Scientist: An arginine on a strand of our target sits amid aromatic, aliphatic and other basic side chains. The target is a putative phage head-tail adaptor from Clostridium, and the binder is an 89-residue helical minibinder.

Target sequence: MALYTINPGEFKHFIQIGKYIYQGKDDDNIPVEKFEIKLKAKAQIINVSGKEIALNEGKANVVNKRFIIRYPRHIDICTDDVIIYNNKNYNITYPSDIKEQHKYLEIVAELIE

Starting binder: MTIIEKIMLELKKILGNKPTKLMLKYYAEEIADLYEENETAESKREAIKDFARSNIEAGLGEIEGVTDKEVEKLYDLAEEYFEEVRANQ

Predicted complex (target, then binder):
Amino acid sequence: MALYTINPGEFKHFIQIGKYIYQGKDDDNIPVEKFEIKLKAKAQIINVSGKEIALNEGKANVVNKRFIIRYPRHIDICTDDVIIYNNKNYNITYPSDIKEQHKYLEIVAELIE
Amino acid sequence: MTIIEKIMLELKKILGNKPTKLMLKYYAEEIADLYEENETAESKREAIKDFARSNIEAGLGEIEGVTDKEVEKLYDLAEEYFEEVRANQ
Repeated sequence: MALYTINPGEFKHFIQIGKYIYQGKDDDNIPVEKFEIKLKAKAQIINVSGKEIALNEGKANVVNKRFIIRYPRHIDICTDDVIIYNNKNYNITYPSDIKEQHKYLEIVAELIE
Repeated sequence: MTIIEKIMLELKKILGNKPTKLMLKYYAEEIADLYEENETAESKREAIKDFARSNIEAGLGEIEGVTDKEVEKLYDLAEEYFEEVRANQ
């Protein structure tokens, strides 16, 4: 089990959390989506490398990141939400209230390019 | 008006109209947390200043920067919030 310390000075990485919403099709009949932001927050990031996933005995390689933010008491973060970080999209797979204290939210998400 | 709502209004003056109301509420609660997590008056002010500046740099605000007067307003409101919390325990 990996234990990590949450330090206030480590919330350095700006992320956006939200959802792509279908907007219809353009003149060429191509689907159009808009990213609707739920929250812009600063996060601590802990990488989960493909090496760690491969150590799970031949499971498919998945590029995962763990994002830690201050707990958003009034904004629901759901598994169908997307994180945008460094112009890359990550599908949220698991949001977890760290130690059930409503202070920090850990979000495991996988890269979808 | 609650003290958290007063912090939201001060943050709106700093960050402009880009944050939604729910985002402002999240940031106001973050200001309160930053105040409580730091032990000295100087570190409390520095944490609040760094928070406000980083939000401006991230493009949530349209002003040139956070002033010392704005930091003091946020500091005073956060202090008032925890005086109220303590009084209700």

How does the binder meet that arginine?

Colleague: That is target R70, which forms salt bridges with E30 and E37 on binder helix 2, while binder Y26 hydrogen-bonds to its backbone. Helix 3 lies against target F14 and K42. Every structure and binding outcome here is computed, and none is measured. Each trial mutates the best design so far, the parent sequence, and is compared with it.

Scientist: Would the K25R variant bind less well than the starting design?

Colleague: No, it is predicted to bind far better, and becomes the parent sequence. On helix 2, lysine and arginine both rest against H74 in a target loop, while binder S54 stops packing against target K42. Arginine's flat end may suit the histidine ring better than lysine's amine, but the contacts don't explain so large a gain.

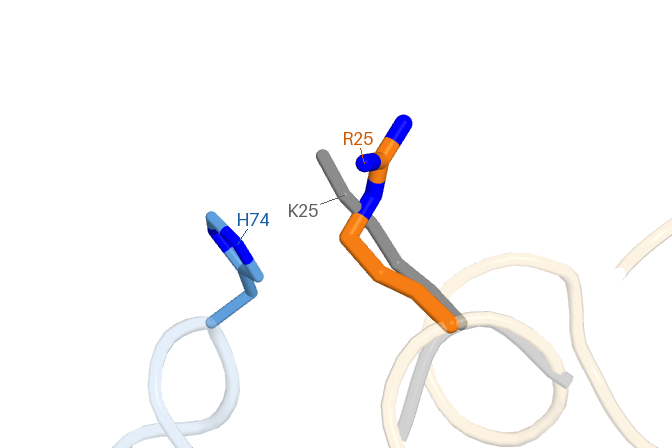
K25R beside target H74, with the old side chain gray, the new one orange and the target's residues blue. The close-ups each come from a single predicted structure, whose polar contacts are dashed; a bond that most other predictions lack is treated as absent in the text.

Scientist: Evaluate E29H: better binder, worse binder, or equivalent?

Colleague: A far worse binder, by prediction. In the parent sequence, E29 on helix 2 forms a salt bridge with target R73, whereas the variant has no reliable placement. Histidine is mostly neutral, so losing the charge pairing is a plausible cause.

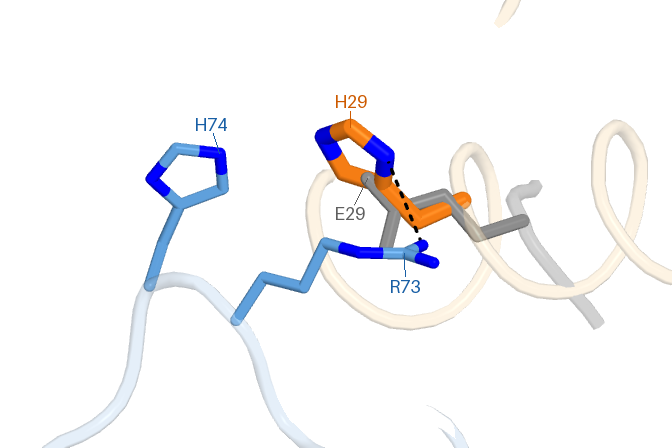
E29H with target R73 and H74.

Scientist: Is the effect of E29A, E30Y and D33R on affinity positive, negative, or null?

Colleague: Strongly negative in the prediction. These helix 2 acids all form salt bridges, E29 with target R73, and E30 and D33 with target R70. Without them, no convincing complex emerges. Removing acids and adding an arginine probably suits this basic patch poorly, though the mutations can't be judged separately.

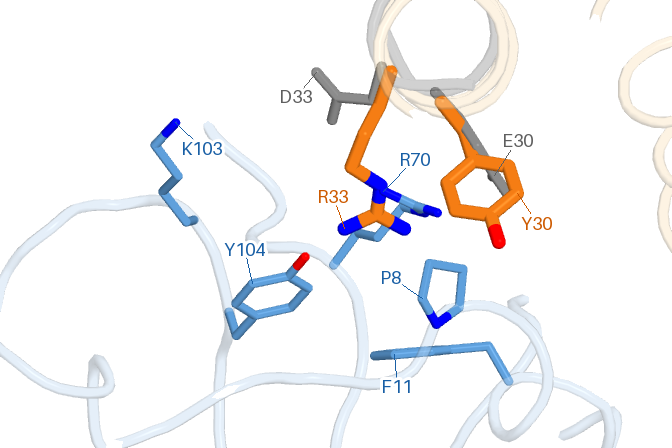
D33R and E30Y, overlaid on the parent's pose, with target P8, F11, R70, K103 and Y104.

Scientist: Would a variant with M23Y, S54Y and A58V bind less well?

Colleague: Yes, it is expected to bind far less well. Binder M23 lies against target I37 and L39. On helix 3, S54 and A58 touch target F14, and S54 hydrogen-bonds to target K42. Every replacement is bulkier, so crowding may be why the variant can't be placed with confidence.

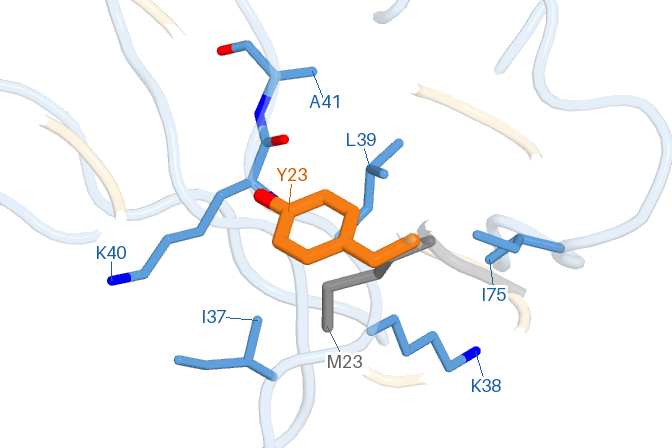
M23Y, overlaid on the parent's pose, near target I37, L39 and I75.

Scientist: Do R25L, D33A and E70Q make a better, worse or equivalent binder?

Colleague: A better one, as modelled, and all three enter the parent sequence. Leucine keeps arginine's contact with target H74. Alanine gives up the salt bridge to target R70 and only grazes it, and binder position 70, on helix 4, has no lasting target contact either way. Binder E29 gains a hydrogen bond to target H74, while binder Y26 loses touch with target Y71. Nonpolar packing may be enough at position 25, but no single mutation can take the credit.

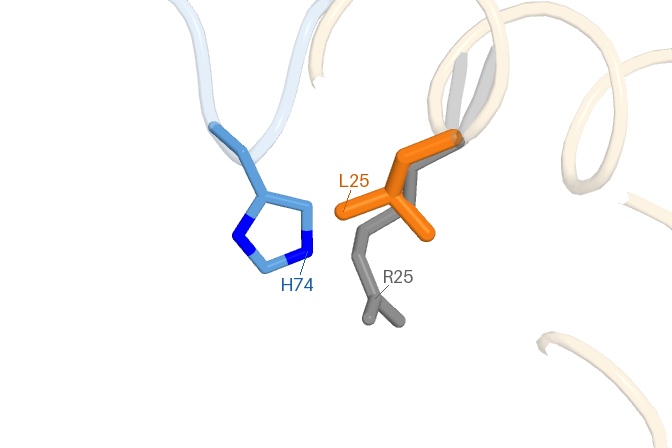
R25L with target H74.

Scientist: Is the effect of E29Y, E30D and A58K positive, negative, or null?

Colleague: Negative, with a large predicted loss and no dependable bound arrangement. In the parent sequence, E29 meets target R73 and H74, E30 pairs with target R70, and A58 touches target F14 while its backbone hydrogen-bonds to target K40. A shorter acid might not reach, lysine might repel K40, and tyrosine removes a charge. Any of these could contribute.

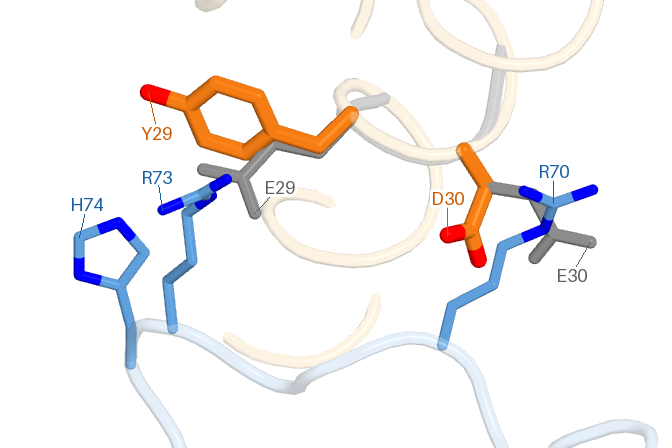
E29Y and E30D, overlaid on the parent's pose, with target R70, R73 and H74.

Scientist: Would L25M, E29I and N55F together weaken binding?

Colleague: Yes, predicted binding is far weaker. Binder position 25 still touches target H74, and position 55, on helix 3, still touches target F14. But isoleucine lacks E29's hydrogen bond to H74 and scarcely reaches target R73, and binder A58 loses its backbone bond to target K40. New packing by binder L22, M23 and Y26 doesn't compensate. Losing the glutamate is a reasonable suspect, given E29H, but this trial doesn't isolate it.

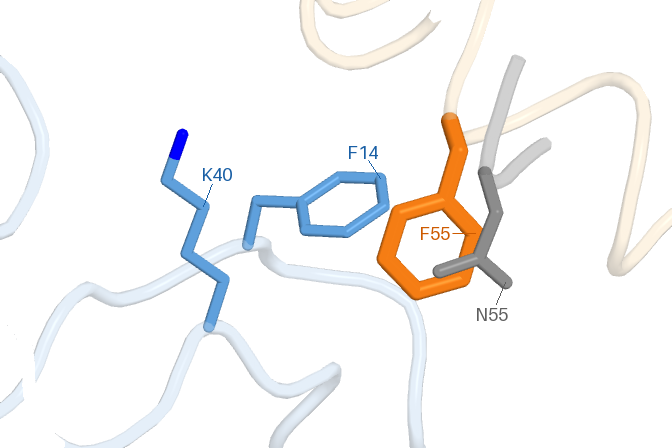
N55F with target F14 and K40.

Scientist: Evaluate L25S, Y26W and S54W: better, worse, or equivalent?

Colleague: Far worse by prediction, with no trustworthy pose. Binder Y26 nestles among target L39, A41, R70 and P72, and tryptophan may neither fit there nor reproduce its hydrogen bond to the R70 backbone. Serine also offers target H74 less surface than leucine, and S54W removes the hydroxyl near target K42. Their shares of the loss are unknown.

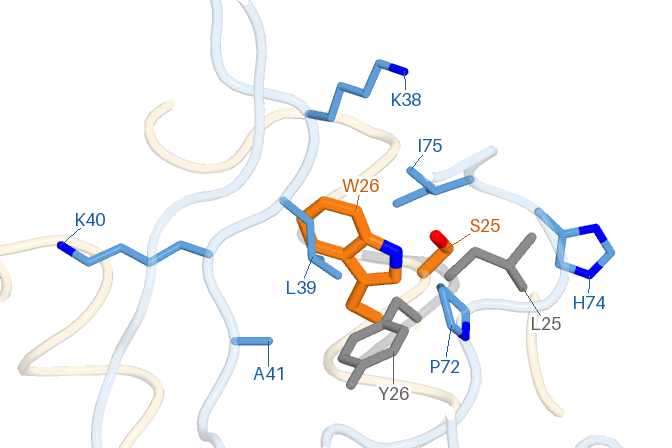
Y26W and L25S, overlaid on the parent's pose, with target L39, A41, P72 and H74.

Scientist: Is the effect of K18E on affinity positive, negative, or null?

Colleague: Null, or nearly so, as computed, and the parent sequence keeps K18. This loop lysine has no persistent target contact. Glutamate gains a salt bridge to target K40, but binder A58 loses its backbone hydrogen bond to that same residue, so the changes may cancel.

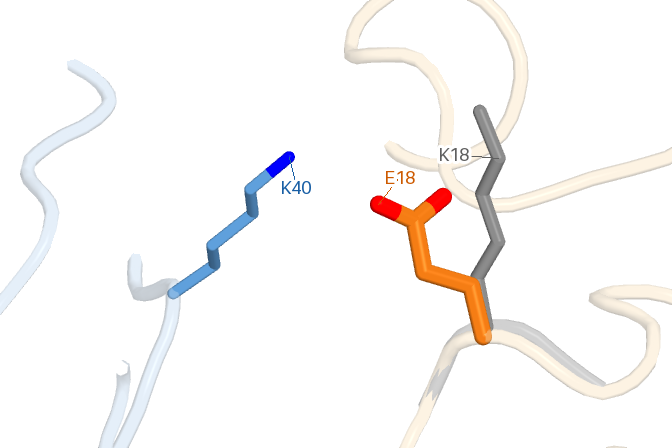
K18E with target K40.

Scientist: Would the variant with M23D, E30W and L60W bind less well?

Colleague: Yes, far less well in the prediction, which leaves its position uncertain. Aspartate puts a charge where methionine meets nonpolar target I37 and L39. E30W removes an acid paired with target R70, and L60W enlarges a loop residue lying against target K40. Each is a plausible liability.

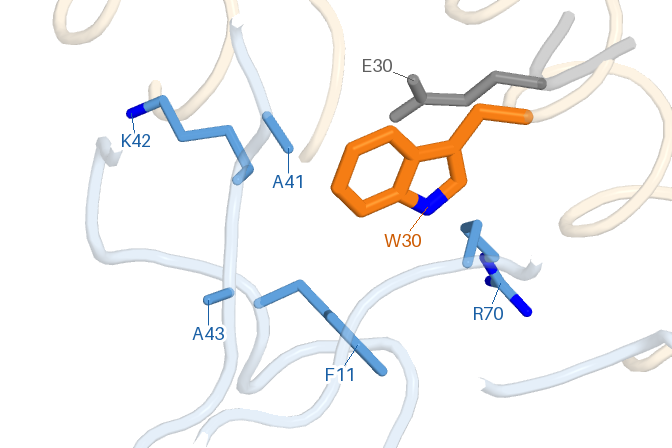
E30W with target F11, K42 and R70.

Scientist: And M23V, L25R and A58G: better binder, worse binder, or equivalent?

Colleague: A much worse predicted binder, without a well-defined complex. Arginine at 25 sits against target H74 in an earlier parent sequence, so suspicion leans toward the other mutations. Valine may fall short of target I37 and L39, while glycine removes the methyl touching target F14 and may loosen helix 3.

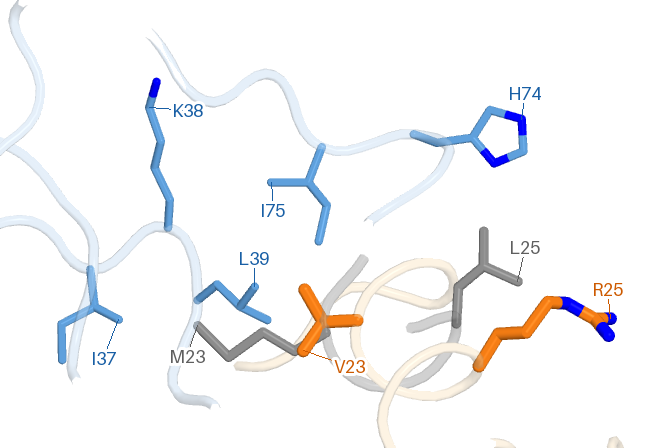
M23V and L25R with target I37, L39, H74 and I75.

Scientist: Is the effect of L34D, A58Y and F82Q positive, negative, or null?

Colleague: Negative for modelled affinity. On helix 2, aspartate forms a salt bridge with target R70, which leucine hardly reaches. Tyrosine keeps alanine's contacts and adds packing against target K40. However, binder E30 loses its own bridge to R70, and binder E29 and S54 lose their hydrogen bonds to target H74 and K42, respectively. The new contacts may simply displace better ones. Position 82, on helix 4, stays clear of steady target contact, though losing its ring could affect the binder's fold.

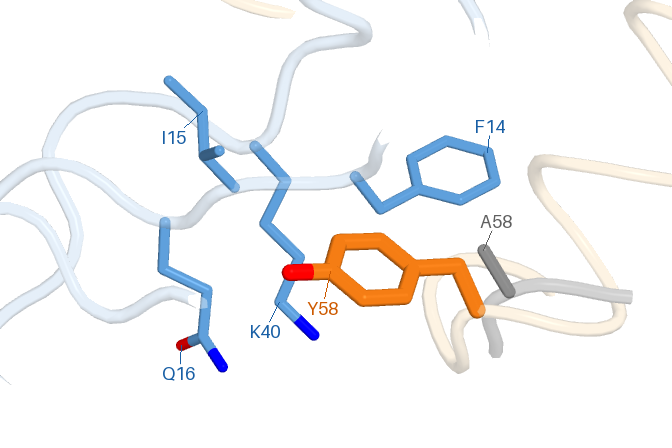
A58Y with target F14, I15, Q16 and K40.

Scientist: Would the E37N variant bind less well than the parent sequence?

Colleague: Yes, the predicted loss is large. E37, on helix 2, forms a salt bridge with target R70, and with asparagine the binder finds no reliable seat. Asparagine is both shorter and neutral, so charge, reach or both appear to matter here.

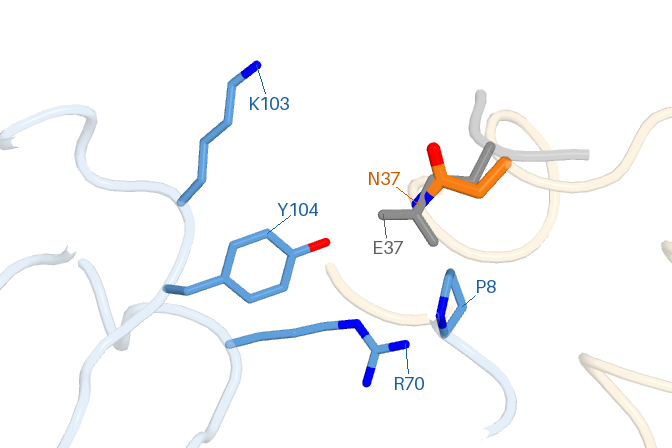
E37N with target P8, R70, K103 and Y104.

Scientist: Evaluate M23W: better, worse, or equivalent?

Colleague: Far worse in computed binding. Flexible methionine fits against target I37 and L39, whereas the tryptophan variant can't be confidently positioned. Being hydrophobic is apparently not enough, and a broad, rigid ring may be the wrong shape for this strand.

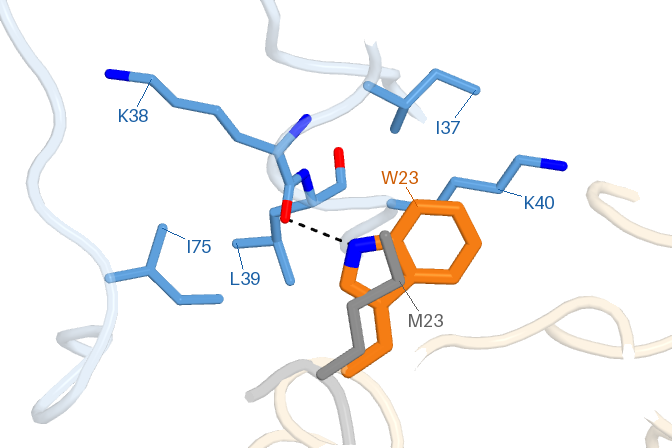
M23W with target I37, L39 and I75.

Scientist: Is the effect of N55L on affinity positive, negative, or null?

Colleague: Positive in the prediction, and N55L joins the parent sequence. Both residues touch target F14, but leucine probably complements its ring better than a polar amide does. At target K42, binder F51 gains packing and binder S54 loses its hydrogen bond. The earlier N55F is nonpolar too, but its companion mutations obscure its own effect.

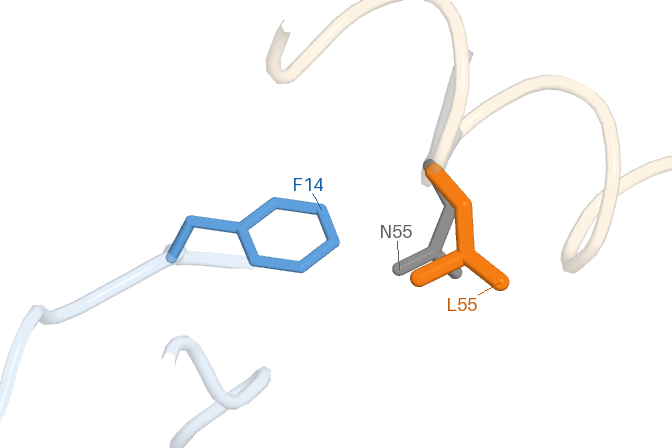
N55L with target F14.

Scientist: Would M23W, E29Y and E37V together bind less well?

Colleague: Yes, far less well by prediction, and no clear binding mode remains. They replace the methionine against target L39, the glutamate bonded to target H74 and a glutamate paired with target R70. That agrees with the single mutations at these positions, including M23W itself.

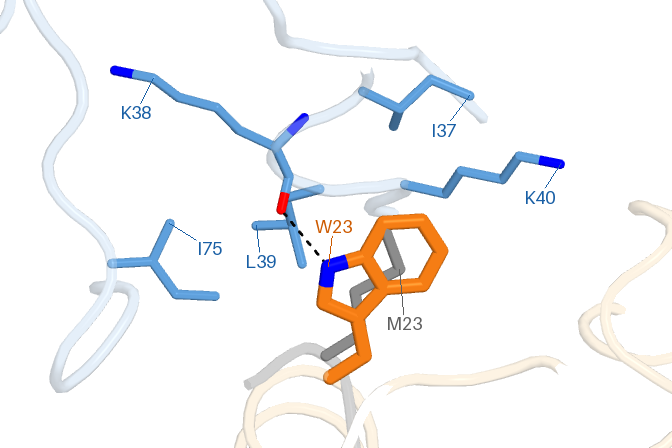
M23W with target I37, K38, L39, K40 and I75.

Scientist: Does S54M give a better, worse or equivalent binder?

Colleague: A worse one, as modelled. Serine on helix 3 touches target F14. Methionine reaches target K12 and K42 as well, and binder E30 gains a salt bridge to K42. These added contacts don't explain the decline, and they caution against assuming that touching more is better.

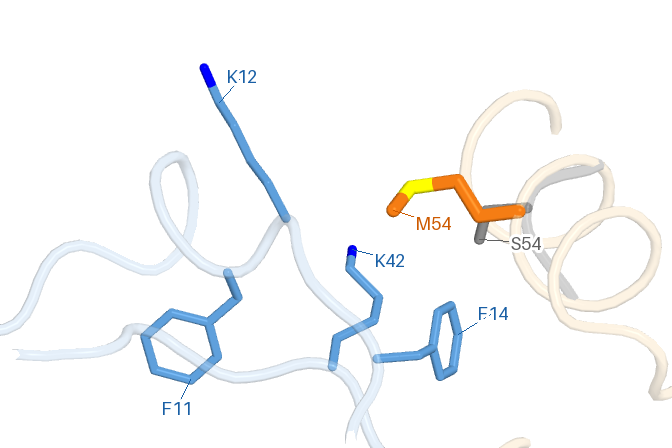
S54M with target F11, K12, F14 and K42.

Scientist: Is the effect of L25G, E29L and A58L positive, negative, or null?

Colleague: Strongly negative for predicted affinity, with the placement unresolved. Glycine removes the side chain lying on target H74, leucine at 29 cannot hydrogen-bond to that histidine, and leucine at 58 may crowd target F14 and K40. The trial doesn't separate these explanations.

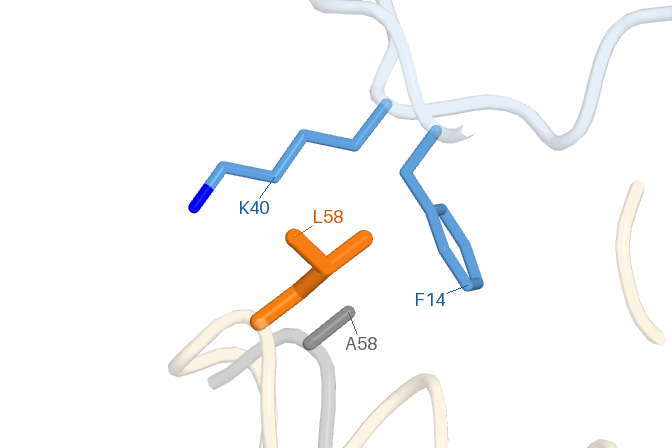
A58L with target F14 and K40.

Scientist: Which design comes out best overall?

Colleague: The parent sequence that includes N55L. Relative to the start it carries K25L, D33A, N55L and E70Q, and it is predicted to bind far better, with a confidently modelled interface.

Its sequence is: MTIIEKIMLELKKILGNKPTKLMLLYYAEEIAALYEENETAESKREAIKDFARSLIEAGLGEIEGVTDKQVEKLYDLAEEYFEEVRANQ

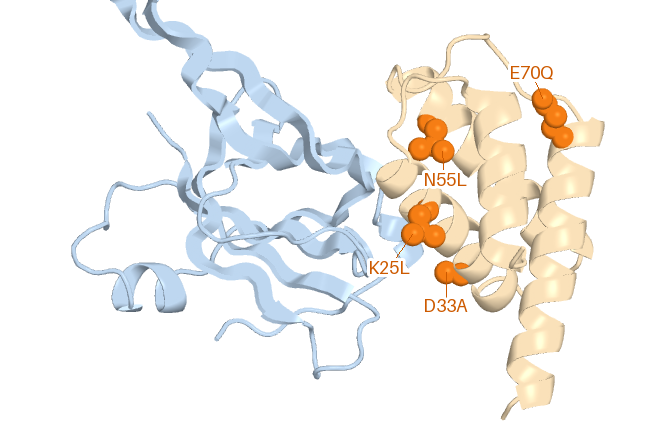
The whole final complex, with the target pale blue, the binder pale orange and side chains that differ from the start as orange spheres.

Scientist: So what does this target want from a binder?

Colleague: The predictions favor a helix that combines well-placed acids with closely fitted packing. Binder E30 and E37 pair with target R70, and E29 faces target R73 and H74. Single mutations support keeping E29 and E37, while the case for E30 rests on its contacts and on combined mutations. Further salt bridges need not help, as the variants at binder positions 18, 33 and 34 suggest.

For packing, they favor flexible M23 against target L39, and leucine or arginine at 25 against target H74. The best design also keeps L22 on target I75, and Y26 and Y27 hydrogen-bonded to the target backbone, though none of those is tested alone. Around target F14, the preference is for leucine at binder position 55, beside a small serine at 54 and, less certainly, alanine at 58. Binder F51 and L60 lie against target K42 and K40, respectively.

The predictions argue against neutralizing binder E29 or E37, putting a bulky ring at 23, or lengthening 54 just to reach more of the target.